The starting design is a 78-residue minibinder set against a HAD-IA family hydrolase from Actinomycetes.

Target: MRGLIVDYFGVLDGTDEDRENWRTIIAGAKANDVRLAVLSNEPEGPGADRVREDARQYGIDHVVLSGVIGVEKPESEAFLEAARTLELEPRECVMVDDAIENVLGAVQTGMIGVFYQIFDRAAVEIRGLLGLDETV

Starting design: SPYYYSKKPLTEEDMRELAFEVIDEDFPDAEDRDEIADKAIEELKKIGGDKYSANDPEDKREVKIQLKILILYFLLKQ

The two are predicted to dock like this:
Amino acid sequence: MRGLIVDYFGVLDGTDEDRENWRTIIAGAKANDVRLAVLSNEPEGPGADRVREDARQYGIDHVVLSGVIGVEKPESEAFLEAARTLELEPRECVMVDDAIENVLGAVQTGMIGVFYQIFDRAAVEIRGLLGLDETV
Amino acid sequence: SPYYYSKKPLTEEDMRELAFEVIDEDFPDAEDRDEIADKAIEELKKIGGDKYSANDPEDKREVKIQLKILILYFLLKQ
């Protein structure tokens, strides 16, 4: 897989330990030429500004917000817009989200869906899909 | 083409075997195994299940991850 698209709330906004683990896997993905985006159902405002700032600190270059693009998850156009932003086909992208309806919406566009509950379980699937070493 | 190697598309039997593996590993208490597998396979075909190769281990991994999401969705809706 050549793209990693992640939800923010419930995925990237966790404990200090989970945030550090995410920084490590994101750095490994970038080193392996994986393109990264955040896809978040978030209106413009302070919440959107926080998503953008935290994405920047993670080193994620692309932030796709429902308040900007006018469509939201689980609508297929939200996932297609994220894939388009990465200049990838949906089939090249992994979508990570903590809401099953959003994961299914991504799967229905042809993406690989990862249902996020805890970092250690999701990370096994993500590393396998992205061709990363277990220790990344 | 001399560079062509045989791609074995996933058959319905292959998809069903993978679906039962997912059910046994992730949803062992599911009662309607045949129905759930059939529904998940139907959706897998719609999203391009024919692009996967039966003899590629990475394709099998991807298909199982897809089937896990499809099966989970149907279990939650029943």

All structures and binding effects here come from computation, not experiment.

The binder lays its third helix across a largely hydrophobic patch. Its Ile65 touches target Leu129; Ile69 meets Val103, Val107 and Gly113; Leu72 covers Ile100 and Phe115; Tyr73 rests on Leu104; and Leu76 reaches Ile100. Binder Arg61 and Gln66 hydrogen-bond to the target backbone at Gly128 and Met111, respectively, while Lys68 forms a salt bridge with target Glu125. From helix 2, Ile47 touches target Gln108. Edits always refer to the binder.

## Design 1

What would you expect from applying R61Q+I65V to the starting design?

Result: Expect roughly unchanged binding. On helix 3, Gln61 gives up arginine's contacts with target Gly128, and the smaller Val65 leaves Leu129, only grazing Ile112 and Gly113. A new salt bridge from binder Lys77 to target Glu101 may compensate. The starting design remains the running best.

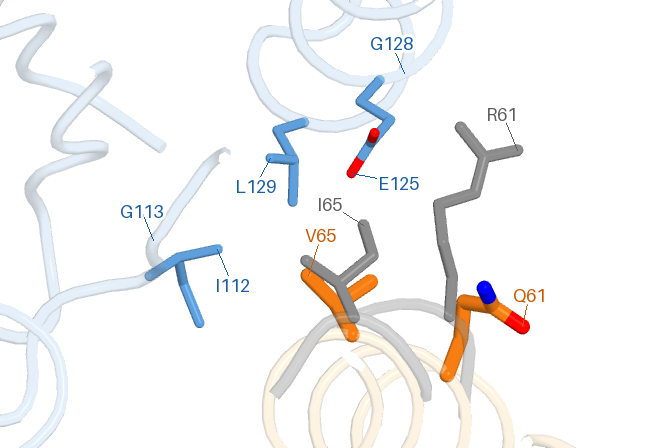
R61Q+I65V near target Ile112, Gly128 and Leu129, with old side chains gray, new ones orange and target residues blue. The close-ups each come from a single predicted structure, whose polar contacts are dashed; a bond that most other predictions lack is treated as absent in the text.

## Design 2

Is complex formation favoured or disfavoured by R61A+L70A?

Result: Strongly disfavoured in the prediction, with no reliable placement of the binder. Arg61's contacts were expendable in design 1, so suspicion falls on trimming Leu70, which brushed target Leu104 and Val107, though neither edit is tested alone.

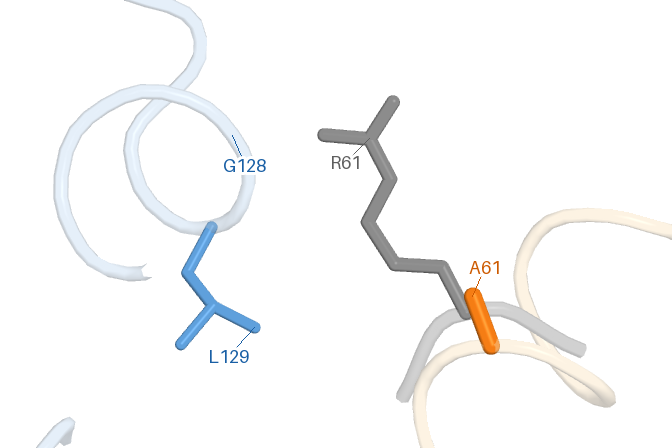
R61A beside target Gly128 and Leu129.

## Design 3

What is E62K+Q66R likely to do to binding?

Result: Likely diminish it. Lys62 leans on target Ile112, which glutamate only skimmed. Arg66 keeps glutamine's contacts with Met111 and Ile112 and adds a backbone hydrogen bond to Gly110. These contacts do not explain the decline.

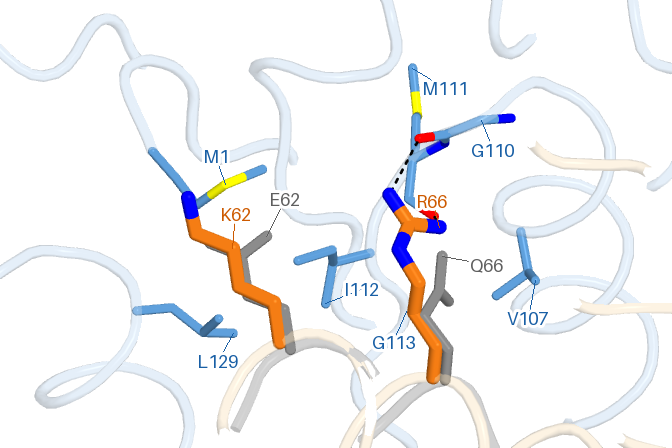
E62K+Q66R around target Gly110, Met111 and Ile112.

## Design 4

Claim: the S6L+Q66A variant and the running best bind about equally. True or false?

Result: False; predicted binding is far worse, and no dependable complex emerges. Loop residue Ser6 had no lasting target contact, whereas Gln66 bonded to the target's Met111 backbone and lay against Ile112. Alanine's side chain cannot make that bond, a plausible but unisolated cause.

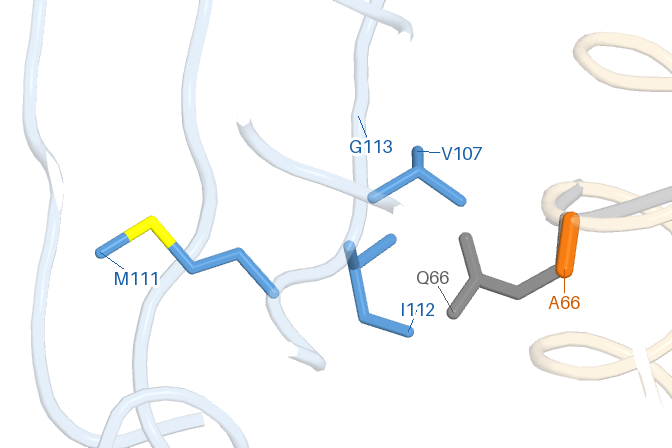
Q66A, overlaid on the earlier design's pose, near target Met111 and Ile112.

## Design 5

Is L72M predicted to improve on the running best?

Result: No, they are roughly equal. Methionine covers target Ile100 and Phe115 as leucine does, suggesting that either medium-sized hydrophobic side chain suits this spot. Leu72 stays.

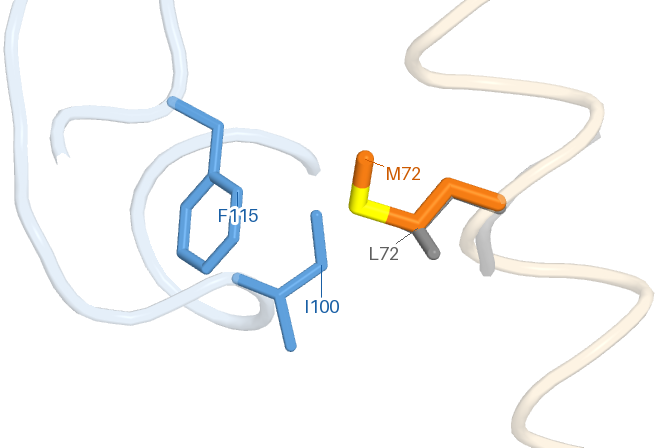
L72M against target Ile100 and Phe115.

## Design 6

How does R61V change affinity?

Result: It probably leaves the predicted affinity unchanged. Valine loses both the hydrogen bond and the packing at target Gly128, so arginine's contacts there appear to contribute little. The edit is not kept.

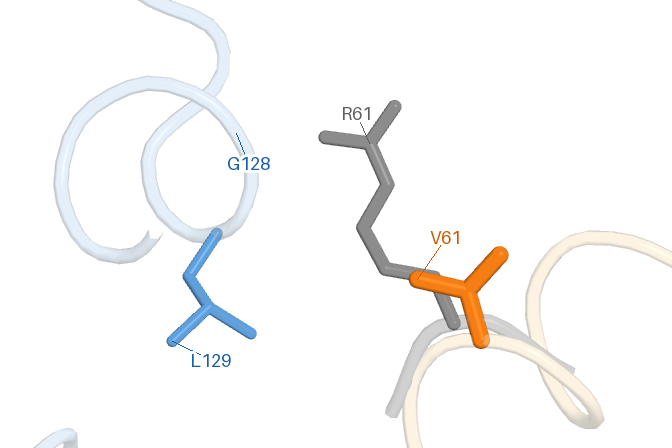
R61V near target Gly128 and Leu129.

## Design 7

What would you expect from E62A+L70F?

Result: Expect stronger binding, and this becomes the running best. Ala62 settles against target Ile112, and Phe70 presses on Leu104 and Val107, all of which the old residues only grazed. Binder Ile69 also reaches Leu104. Removing a charge and enlarging a nonpolar side chain both seem suited to this greasy surface, but their shares cannot be separated.

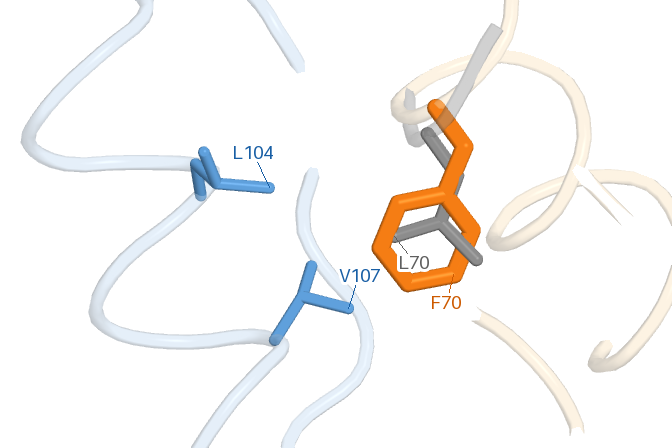
L70F beside target Leu104 and Val107.

## Design 8

Does I47K+K68Q favour or disfavour complex formation?

Result: It is predicted to disfavour it heavily, leaving no trustworthy pose. Lys47 puts a charge where isoleucine rested on target Gln108, and neutral Gln68 cannot form the salt bridge to Glu125. Either could be responsible.

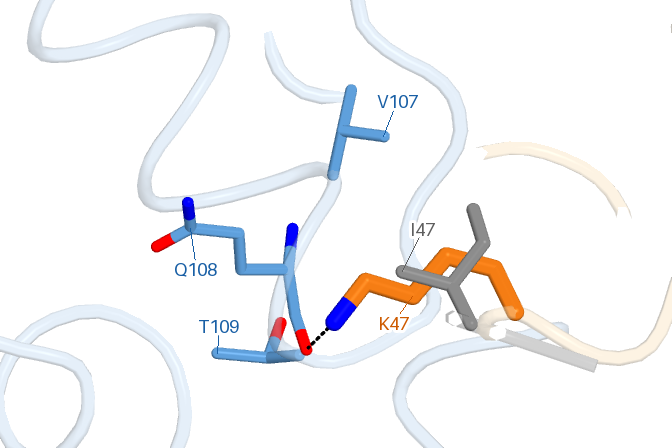
I47K near target Val107, Gln108 and Thr109.

## Design 9

What is F70I likely to do to binding?

Result: Likely nothing. Isoleucine keeps target Val107 but loses Leu104. Binder Glu43 gains a hydrogen bond to Gln108 and Tyr73 reaches Ile100, while Arg61 and Ala62 lose packing. An aromatic ring seems optional here, though Phe70 stays.

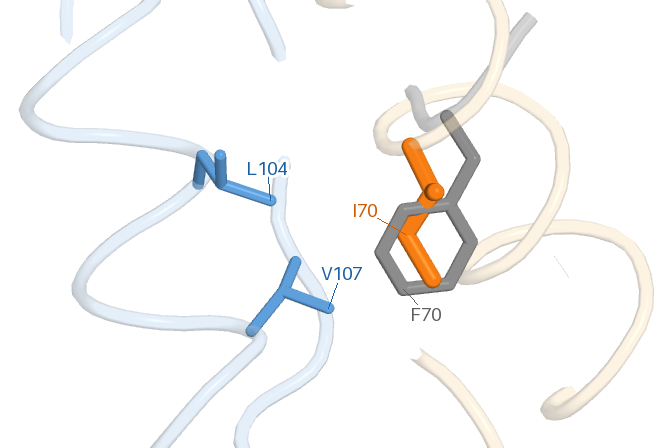
F70I beside target Leu104 and Val107.

## Design 10

Claim: I69W leaves binding about the same. True or false?

Result: False; the variant is predicted to bind far worse and cannot be placed with confidence. Ile69 nestles among target Val103, Leu104, Val107 and Gly113, a central site that is probably too tight for tryptophan's double ring.

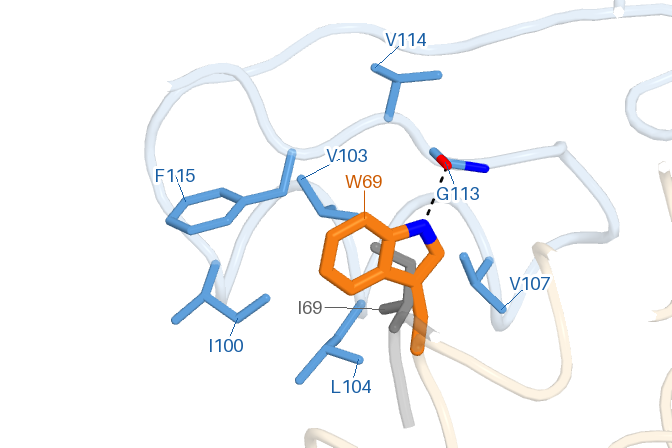
I69W amid target Val103, Leu104, Val107 and Gly113.

## Design 11

Is I65L+Y73W predicted to be an improvement?

Result: Yes, a large one, making it the running best. Trp73 spreads over target Ile100, Glu101 and Leu104, where tyrosine met only Leu104. Leu65 keeps Ile112 and Leu129 but not Glu125. Binder Gln66 adds a bond to the Gly110 backbone, while Ile69 leaves Gly113. Tryptophan's broader face is a plausible source of the gain, though the edits come together.

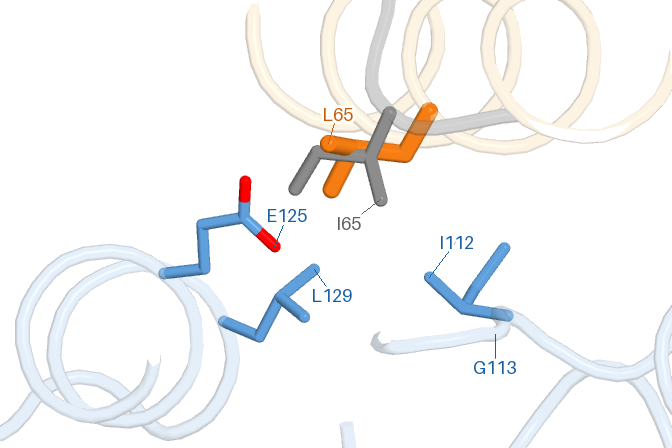
I65L among target Ile112, Glu125 and Leu129.

## Design 12

How does R61Q+L65H change affinity?

Result: Predicted affinity stays about level, and neither edit is kept. Gln61 lets go of target Gly128. His65 retains Ile112 and Leu129 and adds Glu125, while binder Ile69 regains Gly113. Position 65, between nonpolar and acidic neighbours, apparently tolerates some polarity.

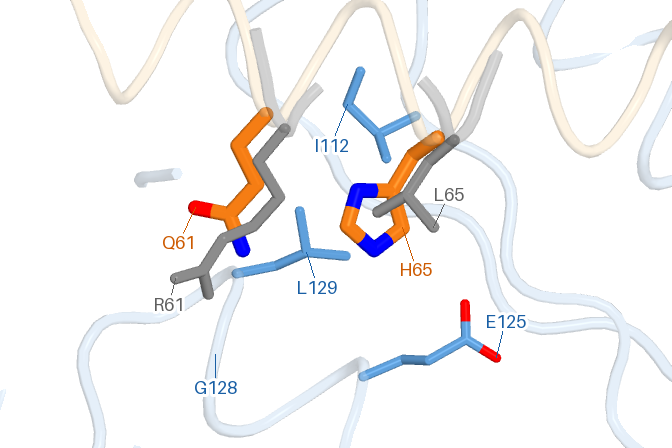
R61Q+L65H near target Ile112, Glu125, Gly128 and Leu129.

## Design 13

What would you expect from I41V?

Result: Expect stronger binding; Val41 joins the running best. Neither residue at this helix 2 position holds a contact with the target, so the interface offers no explanation. A shift in the binder's own packing is one possibility.

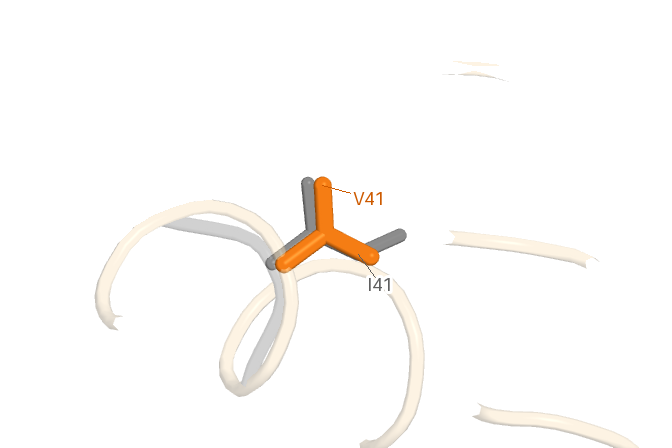
I41V, with no target residue close enough to draw.

## Design 14

Is complex formation favoured or disfavoured by I69L+F70L?

Result: Strongly disfavoured by prediction, with no settled pose. The old pair covered target Val103, Leu104 and Val107. Leucine at 70 was workable in the starting design, which hints that position 69 needs isoleucine's branching pattern, although the combination may be at fault.

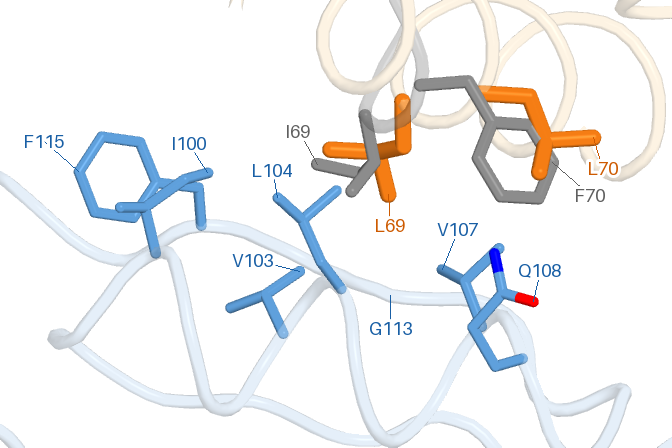
I69L+F70L facing target Val103, Leu104 and Val107.

## Design 15

What is K51E likely to do to binding?

Result: Likely nothing. Unlike lysine, glutamate in this loop forms a salt bridge with target Arg91. Such a peripheral pair may barely repay the cost of shedding water, and Lys51 stays.

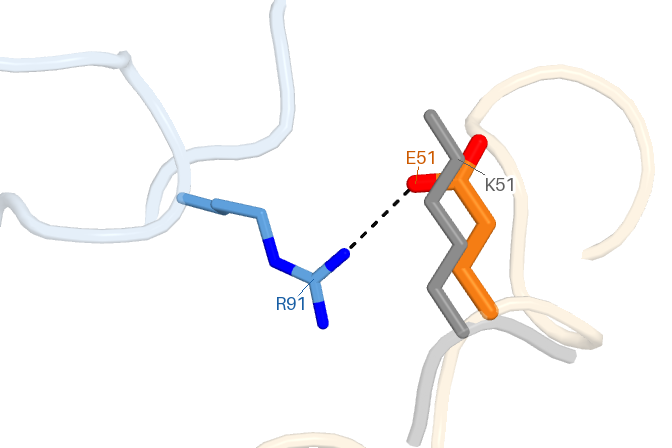
K51E near target Arg91.

## Design 16

Claim: the E43K+A62V variant and the running best bind about equally. True or false?

Result: False; predicted binding is far worse. Lys43 skims target Leu104 as well as the Gln108 that glutamate brushed, and Val62 still touches Ile112. However, binder Ile47 loses Val107 and Arg61 loses Gly128, despite a new salt bridge from Lys77 to target Glu101. Valine's bulk or the charge reversal may nudge the binder out of position.

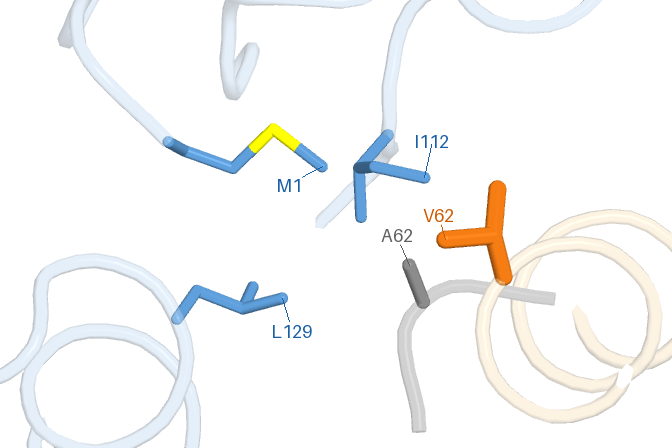
A62V near target Met1, Ile112 and Leu129.

## Design 17

Is I47L+L65R predicted to improve on the running best?

Result: No, it is a large step backward, without a credible pose. Ile47 lay on target Val107 and Gln108, and Leu65 on Ile112, Glu125 and Leu129. Arginine may be too long and charged for a site that accepts histidine, or leucine may fit poorly at 47.

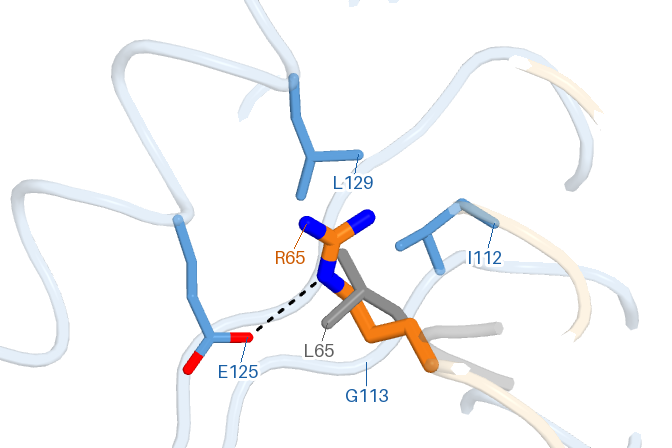
L65R among target Ile112, Glu125 and Leu129.

## Design 18

How does R61L change affinity?

Result: It probably raises the predicted affinity, and the edit is kept. Leucine gives up the hydrogen bond to target Gly128 but packs against both Gly128 and Leu129. It seems to offer nonpolar reach that the shorter valine and polar glutamine lack.

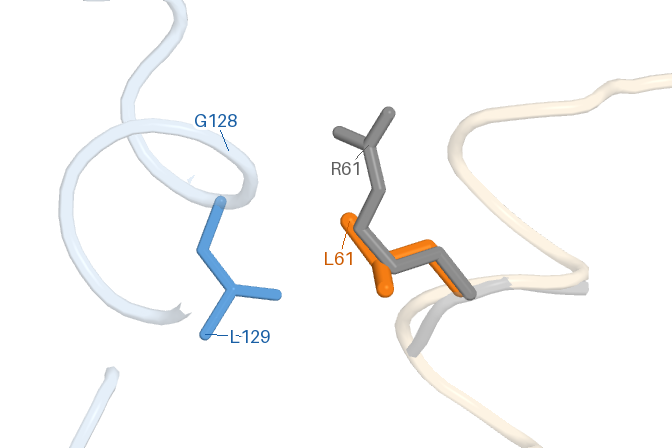
R61L against target Gly128 and Leu129.

## What the target wants

The best design overall is design 18, carrying I41V+R61L+E62A+I65L+L70F+Y73W. Its modelled interface is confident, and its predicted binding is far better than that of the starting design.

Final design: SPYYYSKKPLTEEDMRELAFEVIDEDFPDAEDRDEIADKAVEELKKIGGDKYSANDPEDKLAVKLQLKIFILWFLLKQ

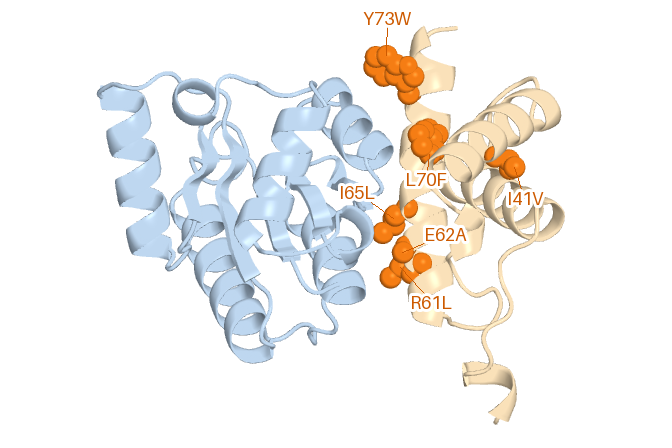
The final complex, with the target pale blue, the binder pale orange and side chains that differ from the start as orange spheres.

The predictions favour a continuous hydrophobic face on binder helix 3. At its centre they favour isoleucine at 69, against target Val103, Leu104 and Val107, with phenylalanine or isoleucine at 70. At one end, leucine or methionine at 72, tryptophan at 73 and Leu76 gather around target Ile100. At the other, leucine at 61, a small alanine at 62 and leucine or histidine at 65 cover the patch formed by target Ile112, Gly128 and Leu129. On helix 2, valine is favoured at 41 for reasons the contacts do not reveal.

Binder Gln66, bonded to the target backbone, Lys68, paired with target Glu125, and Ile47, lying on Val107 and Gln108, look worth preserving, although each was only replaced alongside another edit. The clearest thing to avoid is great bulk at 69. Paired edits also counsel against leucine at 69, alanine at 70, lysine or valine at 62 and arginine at 65. Extra salt bridges at the rim bring no evident predicted gain; well-fitted nonpolar packing is what the predictions most consistently reward.